This review concerns a DUF2846 domain-containing protein from Pseudomonadota.

Target sequence: MIKSITFFALTTLGAILTGCAAPGPQFTGLQGVPQGSAELIVYRKSALFASGHTMPLLIDGNKVGELYNGSYFQQQLSPGNHSIKVTTGGLGKSAEATVQLAPGARKFLHLDFPTGPLANSFFVGVTLEERGEAMALEDLKNLSSAKPPAAVK

Starting binder, a 68-residue minibinder: SEEEIEERLDFMLTEFRRLFKPLKEKGDKGKLRQLLREFEEQAESIPKGNEKYEELEREFEKVEKVLQ

Co-folded model of the target and the binder:
């Protein structure tokens, strides 16, 4: 009898929190990319603006996950061209990028809500821009993976 | 378009109010300054003239008063 009451309280609190936070572990560093493969990292820095919204991520037309506030999505891909899209759920226009990945290569895309001169067109919504590894590693500190830890989808 | 401007302003108003209330109740002035800075930066790109823009500015003033 007592167990049922505790279960309901925990469920309610958990549902509120999971809508806003990335489920996976904090970024700890890069590992090697196998020679027959390539790697893409897409990341979104932490902010209060839009903190309650997740951004669906599509690679080659397939939804692979969502970018939470303060999160990164790490995916091994085949070498070649890949189409990357982030949709906004009503915040503005989706962002799109094409990346070309050589065998063994790694690329980083920064998802941002532009301000200042880049935001002079309010209708852009969000942007996806490639970043160099050094800058991306600084940005990735303290971000959490958008993939759940070692669990089946 | 004016519809897209209103949708953006509606989103900003909803999100600002949602964030402001608990931060004010906690007295978290550091987060309130961050809230104001981030939203004011986003508002700079929005064309003025819509009445909801003025409504958003009045919400910003409420935070400014708390920070004084």
């Amino acid at each position: 009898m007592i167990k049922s009451i505790t279960f309901f309280a925990l469920t309610t609190l958990g549902a509120i929190l999971t809508g806003c936070a990335a489920p996976g572990p904090q970024f700890t560093g890069l590992q090697g990319v196998p020679q027959g493969s390539a790697e893409l990292i897409v990341y979104r820095k932490s902010a209060l603006f839009a903190s309650g919204h997740t951004m669906p991520l599509l690679i080659d037309g397939n939804k692979v996950g969502e970018l939470y506030n303060g999160s990164y999505f790490q995916q091994q891909l085949s070498p070649g061209n890949h189409s990357i899209k982030v949709t906004t759920g009503g915040l503005g226009k989706s962002a799109e990028a094409t990346v070309q990945l050589a065998p063994g290569a790694r690329k980083f895309l920064h998802l941002d809500f532009p301000t200042g001169p880049l935001a002079n067109s309010f209708f852009v919504g969000v942007t996806l821009e490639e970043r160099g590894e050094a800058m991306a590693l600084e940005d990735l500190k303290n971000l959490s993976s958008a993939k759940p830890p070692a669990a089946v989808k | 378009s004016e519809e897209e401007i209103e949708e953006r302003l509606d989103f900003m108003l909803t999100e600002f109010r949602r964030l402001f209330k608990p931060l004010k109740e906690k007295g978290d002035k550091g987060k309130l300054r961050q809230l104001l800075r981030e939203f004011e930066e986003q508002a700079e790109s929005i064309p003025k003239g819509n009445e909801k823009y003025e409504e958003l500015e009045r919400e910003f003033e409420k935070v400014e008063k708390v920070l004084q």

Every structure and every outcome described here was computed by a model, and none has been confirmed by experiment.

## Step 1: E4W, F39L, Q42I

The predicted binding call for E4W, F39L and Q42I together was much weakened relative to the running best, which at this point was the starting design. Position 4 lies near the start of the binder's helix 1, and 39 and 42 lie on helix 2. E4 had packed on the target's F123, whereas W4 packed on V124. L39 stayed against the target's F49, and I42 kept F49 and added F113. The contacts were largely kept, so they don't explain the size of the drop, and the three mutations can't be separated. The starting design was kept.

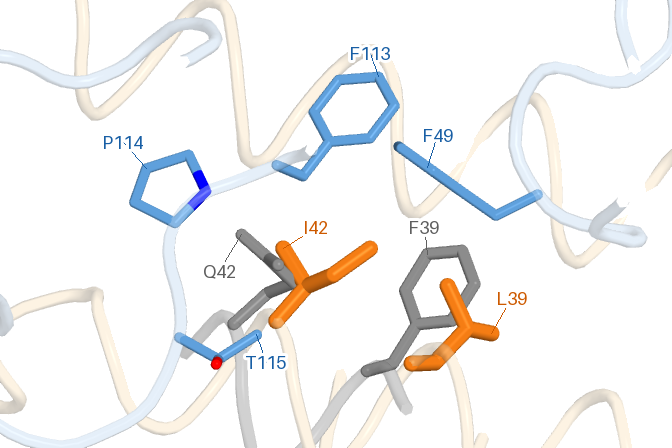
Binder mutations Q42I and F39L near target residues F49, F113, P114 and T115, with the old side chains in gray, the new ones in orange and the target in blue. Throughout, dashed lines are the polar contacts of just the one model drawn; the text counts only contacts that most of the models share.

## Step 2: R8Y

Where R8Y was made, this binder's predicted affinity was roughly preserved. On helix 1, R8 had hydrogen-bonded through its side chain to the backbone of the target's L91 and packed on F122. Y8 gave up both and only grazed F49 and L91. Losing a charged hydrogen-bonding side chain might have been expected to cost more, and the contacts don't show what made up for it. The running best did not change.

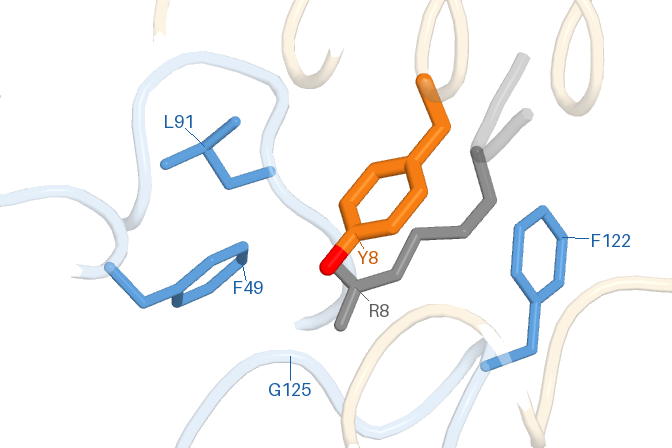
Binder mutation R8Y beside target residues F49, L91, F122 and G125.

## Step 3: E4R, R8M, E15F, E41L

The binder bearing E4R, R8M, E15F and E41L was predicted to engage the target far less tightly than the running best did. The first three positions are on helix 1 and the last is on helix 2. Before the change, E4 packed on the target's F123, R8 held the L91 backbone and F122, E15 lightly touched the A50 to G52 loop, and E41 packed on T115. The new complex could not be modelled with confidence, so there were no new contacts to read. Swapping three charged side chains for greasy ones and reversing the charge of a fourth may have disturbed the binder's surface, but no single mutation can be blamed. The starting design was kept again.

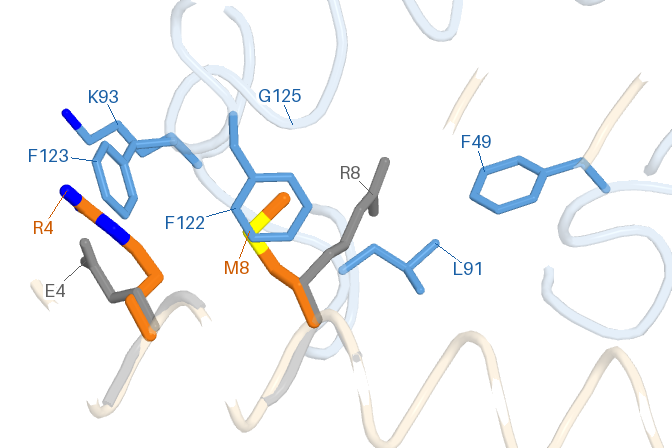
Binder mutations R8M and E4R, laid onto the earlier design's pose, near target residues F49, L91, K93, F122, F123 and G125.

## Step 4: Q42H

Once Q42H was introduced, the predicted interaction between this binder and the target strengthened. Q42, on helix 2, had packed on the target's F49 alone. H42 packed on F49, F113 and T115. Histidine's aromatic ring can lie against phenylalanine while staying polar enough to sit near a threonine, which probably suits this mixed patch. The mutation was made alone, so the gain belongs to it. The design with H42 became the running best.

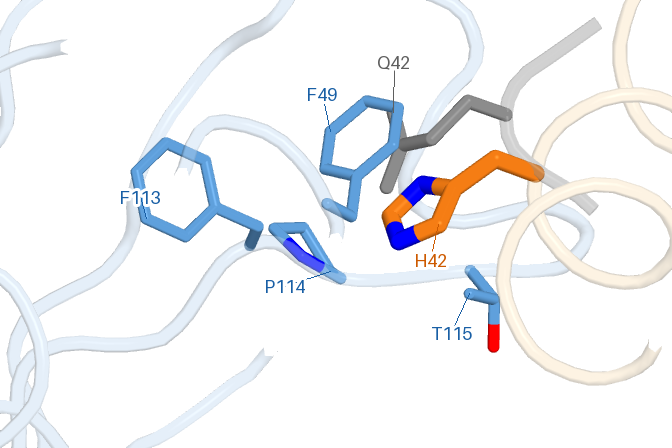
Binder mutation Q42H near target residues F49, F113, P114 and T115.

## Step 5: E3S, E4S, L19I, E40R

The predicted binding call for E3S, E4S, L19I and E40R was improved relative to the running best. Positions 3, 4 and 19 are on helix 1, and 40 is on helix 2. E4 had only brushed the target's F122, while the side chain of S4 hydrogen-bonded to the backbone of N120. I19 packed on L48 as L19 had, and positions 3 and 40 touched nothing steadily before or after. Nearby, R8 now packed on A119 and hydrogen-bonded to the backbone of F123, and F11 reached F123, while I5 lost F122. A small polar serine could plausibly sit close to exposed backbone where a longer, charged glutamate did not, but the gain is shared among four mutations. All four were carried forward.

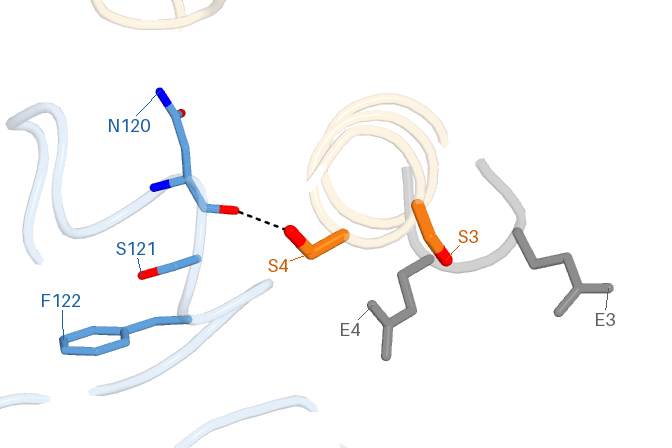
Binder mutations E4S and E3S near target residues N120, S121 and F122.

## Step 6: E15D

Where E15D was made, this binder's predicted affinity was roughly preserved. E15, midway along helix 1, had lightly touched the target's A50, G52 and H53. The shorter D15 kept the negative charge and hydrogen-bonded through its side chain to the backbone of A50, while F11 let go of F123. The new bond and the lost packing may have offset each other. The mutation was not carried forward, and E15 stayed.

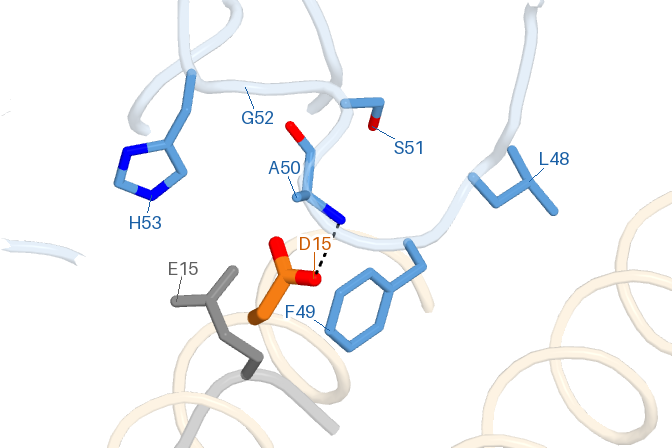
Binder mutation E15D near target residues L48, F49, A50, S51, G52 and H53.

## Step 7: F11I

The binder bearing F11I was predicted to engage the target far less tightly than the running best did. F11, on helix 1, had packed across the target's F49, A50, H53, L91, F123 and V124. I11 packed only on G90 and L91, and the whole pose shifted. S4 lost its hydrogen bond to the N120 backbone, and E7 and R8 lost their packing on F123 and A119. Isoleucine is smaller and has no aromatic ring, so it probably could not fill the space that phenylalanine had occupied. This was a lone mutation, so the loss is its own. F11 stayed.

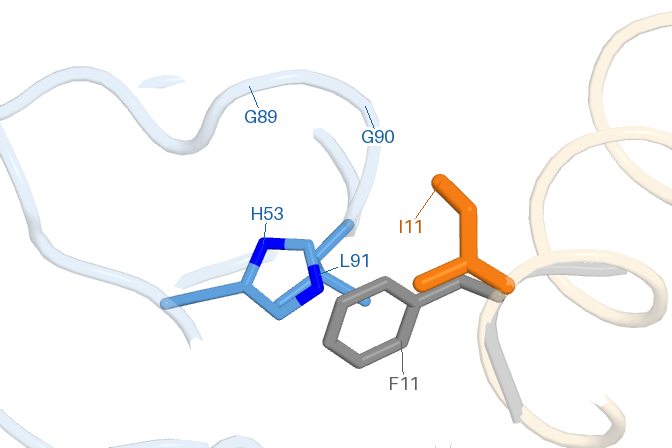
Binder mutation F11I near target residues H53, G89, G90 and L91, with the old binder laid onto the new pose.

## Step 8: K26T, Q34R, E38K, E41K

Once K26T, Q34R, E38K and E41K were introduced, the predicted interaction between this binder and the target weakened greatly. K26, near the end of helix 1, had made no steady contact. On helix 2, Q34 had packed on the target's L48, E41 on T115, and E38 on A47 and L48, with its side chain also hydrogen-bonded to the backbone of L48 and F49. With the mutations in place, no trustworthy pose was predicted. Reversing the charge at E38 and E41 is a likely source of trouble, though this step could not say which mutation mattered. None was kept.

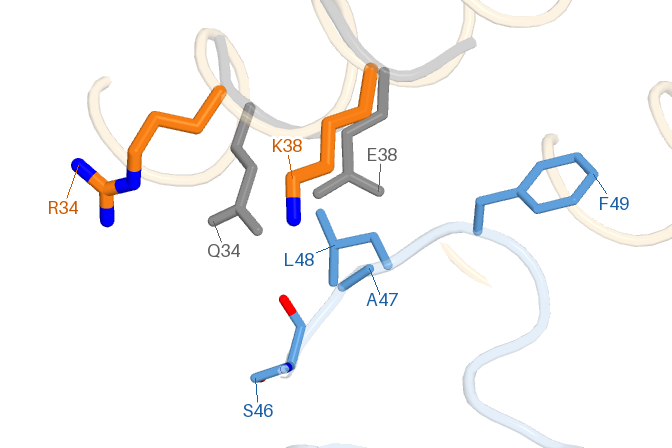
Binder mutations E38K and Q34R, laid onto the earlier design's pose, near target residues S46, A47, L48 and F49.

## Step 9: R18N

The predicted binding call for R18N was about unchanged relative to the running best. R18, on helix 1, had hydrogen-bonded to the target's S51. N18 made no steady contact, probably because its side chain is much shorter. Meanwhile E15 picked up a hydrogen bond to H53, which may have covered the loss. R18 stayed in the running best.

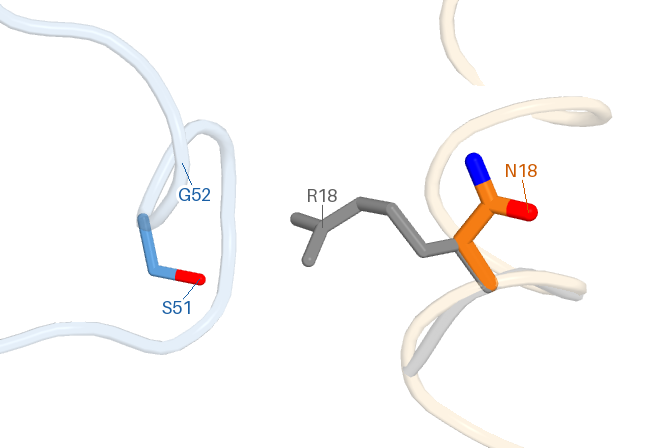
Binder mutation R18N near target residues S51 and G52.

## Step 10: S4T, E7Q, S45V

Where S4T, E7Q and S45V were made, this binder's predicted affinity held about level. Positions 4 and 7 are on helix 1, and 45 is in a loop after helix 2. T4 traded the hydrogen bond to the target's N120 backbone for packing on F122 and F123. Q7 packed on F123 just as E7 had. V45 lost the side-chain hydrogen bonds to the backbone of T115 and G116, as a side chain with no polar group must, but kept its own backbone's hydrogen bond to N120. R8 and E41 also lost packing, on A119 and T115. Any gains and losses among the three are hidden in the total. The running best was unchanged.

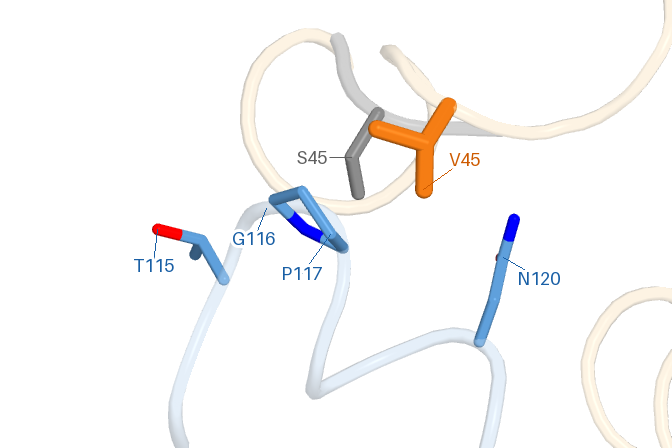
Binder mutation S45V near target residues T115, G116, P117 and N120.

## Step 11: E7K, M12L, E15D

The binder bearing E7K, M12L and E15D was predicted to engage the target more tightly than the running best did. All three positions are on helix 1. K7 packed on the target's F123, as E7 had. L12 packed on F49, which M12 had only grazed, and D15 again hydrogen-bonded to the backbone of A50. F11 lost F123 and L35 lost L48. E15D alone had made little difference in step 6, so the gain probably needed E7K, M12L or some combination. The firmer packing of L12 on F49 is one plausible contributor. All three mutations were carried forward.

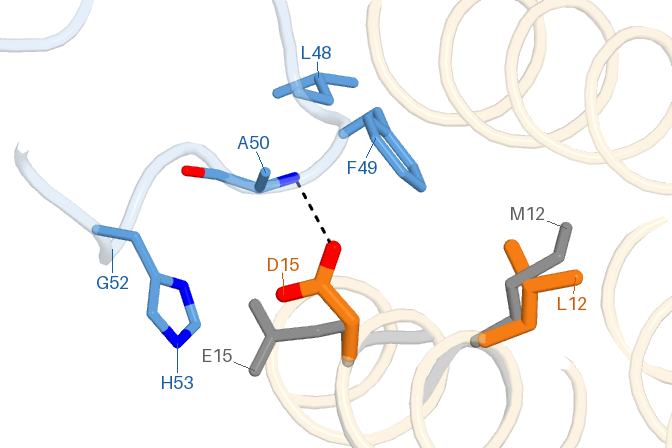
Binder mutations E15D and M12L near target residues L48, F49, A50, G52 and H53.

## Step 12: K7V, R8L, F11Y, S45K

Once K7V, R8L, F11Y and S45K were introduced, the predicted interaction between this binder and the target weakened. V7 no longer reached the target's F123. L8 packed on F123 and V124 but gave up A119 and the hydrogen bond to the F123 backbone. Y11 kept F49, A50 and L91 and lost H53 and V124. K45 hydrogen-bonded to the F123 backbone in place of S45's bonds around T115, G116 and N120. Replacing R8 with a side chain that cannot hydrogen-bond may have contributed, but the four changes are inseparable. The running best from step 11 stood.

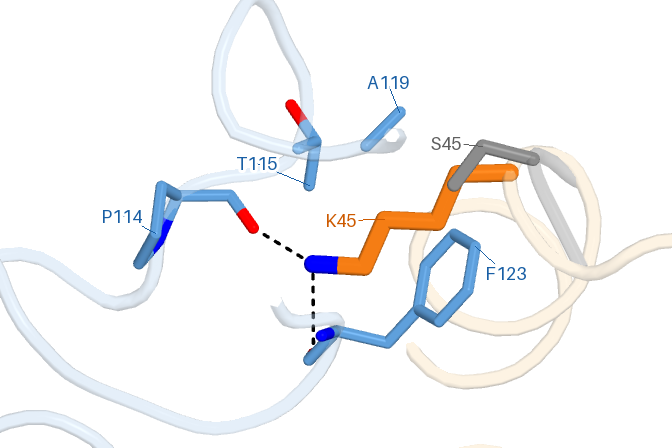
Binder mutation S45K near target residues P114, T115, A119 and F123, with the old binder laid onto the new pose.

## Step 13: R8V, R18Q, I19E, F39H

The predicted binding call for R8V, R18Q, I19E and F39H was weakened relative to the running best. V8 packed on the target's F123 but lost A119 and the backbone hydrogen bond. Q18 lost S51, while E19 took up a hydrogen bond to S51 and still packed on L48. H39 stayed on F49, and L35 regained L48. Placing a charged glutamate against greasy L48 probably carried a cost, though the step does not isolate it. None of the four was kept.

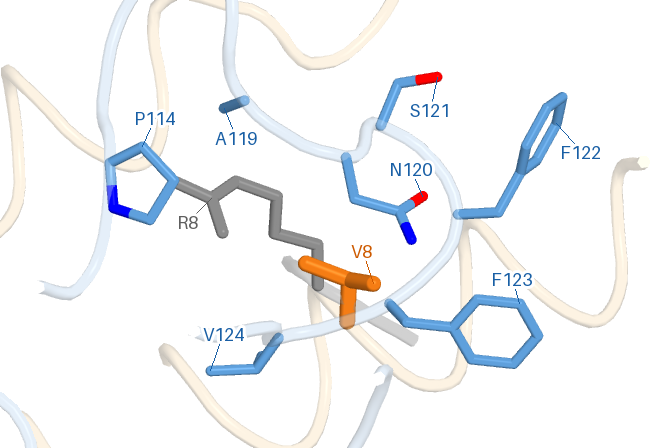
Binder mutation R8V near target residues P114, A119, N120, S121, F122, F123 and V124.

## Step 14: E38K

Where E38K was made, this binder's predicted affinity slipped a long way. E38, on helix 2, had packed on the target's A47 and L48, and its side chain had hydrogen-bonded to the backbone of L48 and F49. With K38, no reliable pose emerged. Lysine carries the opposite charge and cannot accept hydrogen bonds as glutamate does, which probably cost the binder this anchor. The same mutation had been one of four in step 8; here it was enough by itself. E38 stayed.

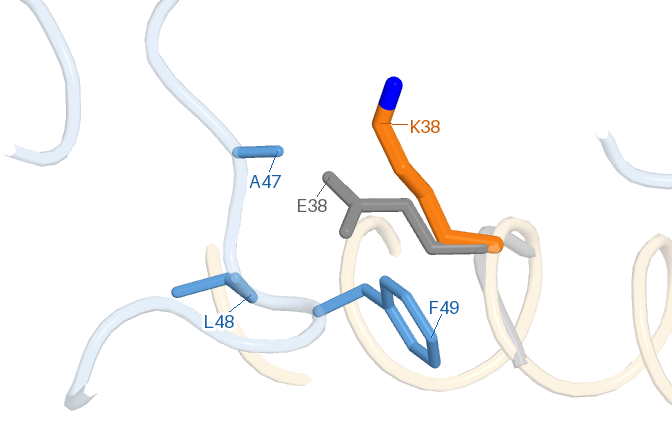
Binder mutation E38K, laid onto the earlier design's pose, near target residues A47, L48 and F49.

## Step 15: I19D, L23I, F39Y

The binder bearing I19D, L23I and F39Y was predicted to engage the target far less tightly than the running best did. D19 merely grazed the target's L48 and S51, where I19 had packed firmly on L48. I23 touched L48 as lightly as L23 had, and Y39 still packed on F49. D15 swapped the A50 backbone for H53, and R18 lost S51, though L35 gained L48. A short, charged aspartate is a poor partner for leucine and is the likeliest culprit, but it was not tested alone. The running best was unchanged.

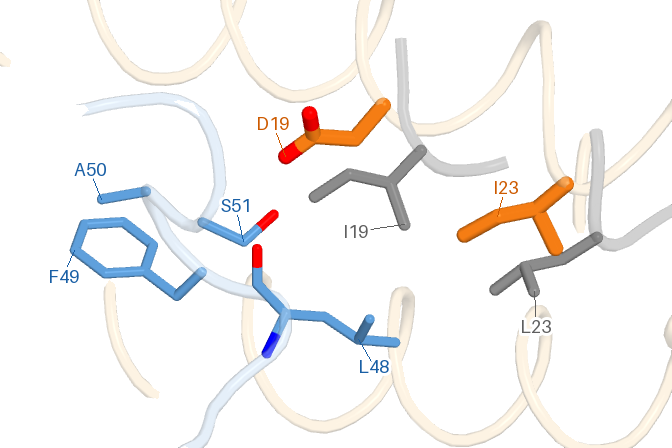
Binder mutations I19D and L23I near target residues L48, F49, A50 and S51.

## Step 16: I19L

Once I19L was introduced, the predicted interaction between this binder and the target persisted nearly unaltered. L19 packed on the target's L48 as I19 had, and L35 gained packing there too. The two side chains are equally greasy and alike in size, so either probably serves against L48. This also suggests that L19I added little to the gain in step 5. I19 stayed.

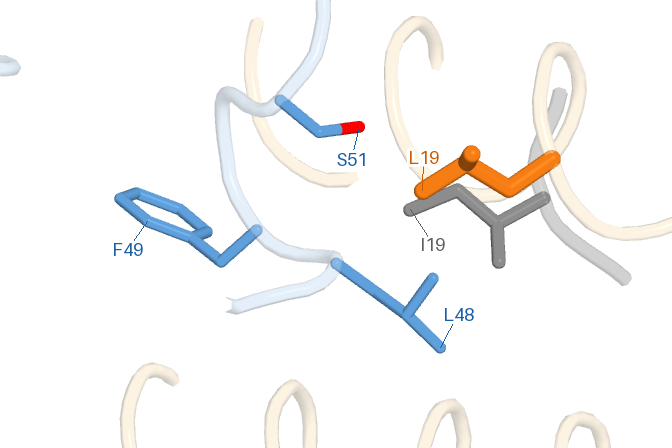
Binder mutation I19L near target residues L48, F49 and S51.

## Step 17: I5N, K7P, I19R, L23E

The predicted binding call for I5N, K7P, I19R and L23E was weakened relative to the running best. All four positions are on helix 1. N5 still just touched the target's N120, and P7 still packed on F123. R19 slid to light touches on C20, L48 and S51, E23 lost its slight contact with L48, and both R18 and S45 lost contacts. Proline tends to disrupt helices, so K7P may have hurt the binder itself, but the blame can't be divided among the four. None was carried forward.

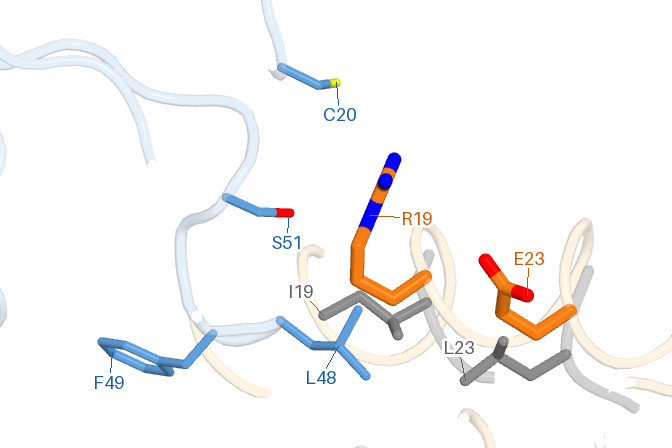
Binder mutations I19R and L23E near target residues C20, L48, F49 and S51.

## Step 18: E38R, S45N, I46L

Where E38R, S45N and I46L were made, this binder's predicted affinity slipped greatly. E38 had held the target's L48 and F49 backbone, S45 had bonded around T115, G116 and N120, and I46 had lightly touched N120. None of these contacts could be traced afterwards, because the pose was not predicted with confidence. Arginine reverses the charge at position 38 just as lysine did, which is the likeliest reason, though two other mutations came with it. The running best stayed as it was.

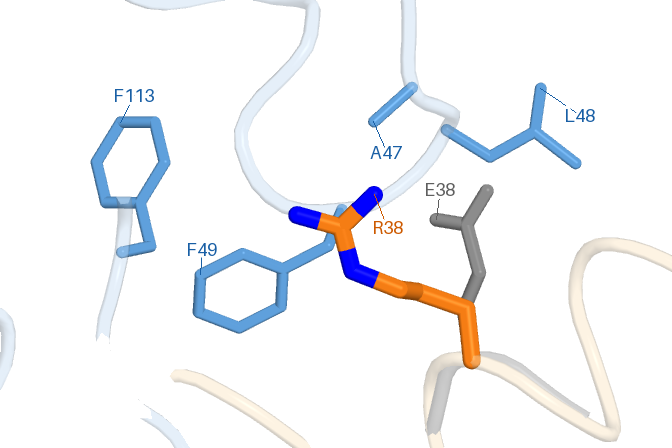
Binder mutation E38R, laid onto the earlier design's pose, near target residues A47, L48, F49 and F113.

## The final design

The design from step 11 was the overall best, with a large predicted improvement over the start and a confidently modelled interface. It carries E3S, E4S, E7K, M12L, E15D, L19I, E40R and Q42H.

Final binder: SESSIEKRLDFLLTDFRRIFKPLKEKGDKGKLRQLLREFREHAESIPKGNEKYEELEREFEKVEKVLQ

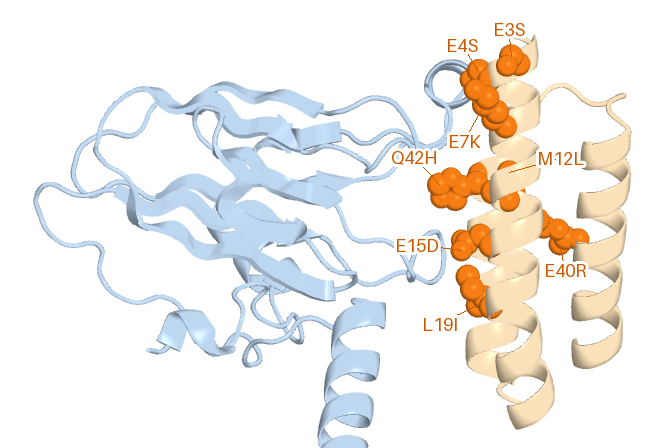
The whole final complex, with the target in pale blue, the binder in pale orange and the side chains that differ from the start as orange spheres.

## What this target wants from a binder

The predictions favor two helices that grip the target's A47 to H53 loop, with support along the 113 to 124 stretch.

The clearest demand is a glutamate at binder position 38, held against the backbone of L48 and F49. Lysine alone was enough to lose the pose, and every design with a positive charge there failed badly. Position 11 favors phenylalanine, since isoleucine alone cost a great deal; tyrosine was tried only within a weaker group, so it remains unsettled. Position 42 favors histidine, which improved the design by itself against F49, F113 and T115.

Position 19 favors a greasy side chain against L48, and isoleucine and leucine served about equally. Aspartate, glutamate and arginine there appeared only in designs that lost ground, so charge is best avoided, with some doubt. Position 39 packed on F49 in every variant that could be read, yet leucine, histidine and tyrosine all came in losing groups, so phenylalanine is the safer choice rather than a proven need.

Other positions look more forgiving. Asparagine at 18 and aspartate at 15 each changed little alone. Tyrosine at 8 was tolerated in the starting design, but the later leucine and valine came in weaker groups, so arginine remains sensible. Serine at 4, lysine at 7 and leucine at 12 arrived in groups that improved, and their separate worth is unknown. At 45, serine is a reasonable default: valine was tolerated within a group, while lysine and asparagine came only in groups that lost.

The most useful next tests would be single mutations at 7, 12 and 39, where the predictions leave the most unresolved.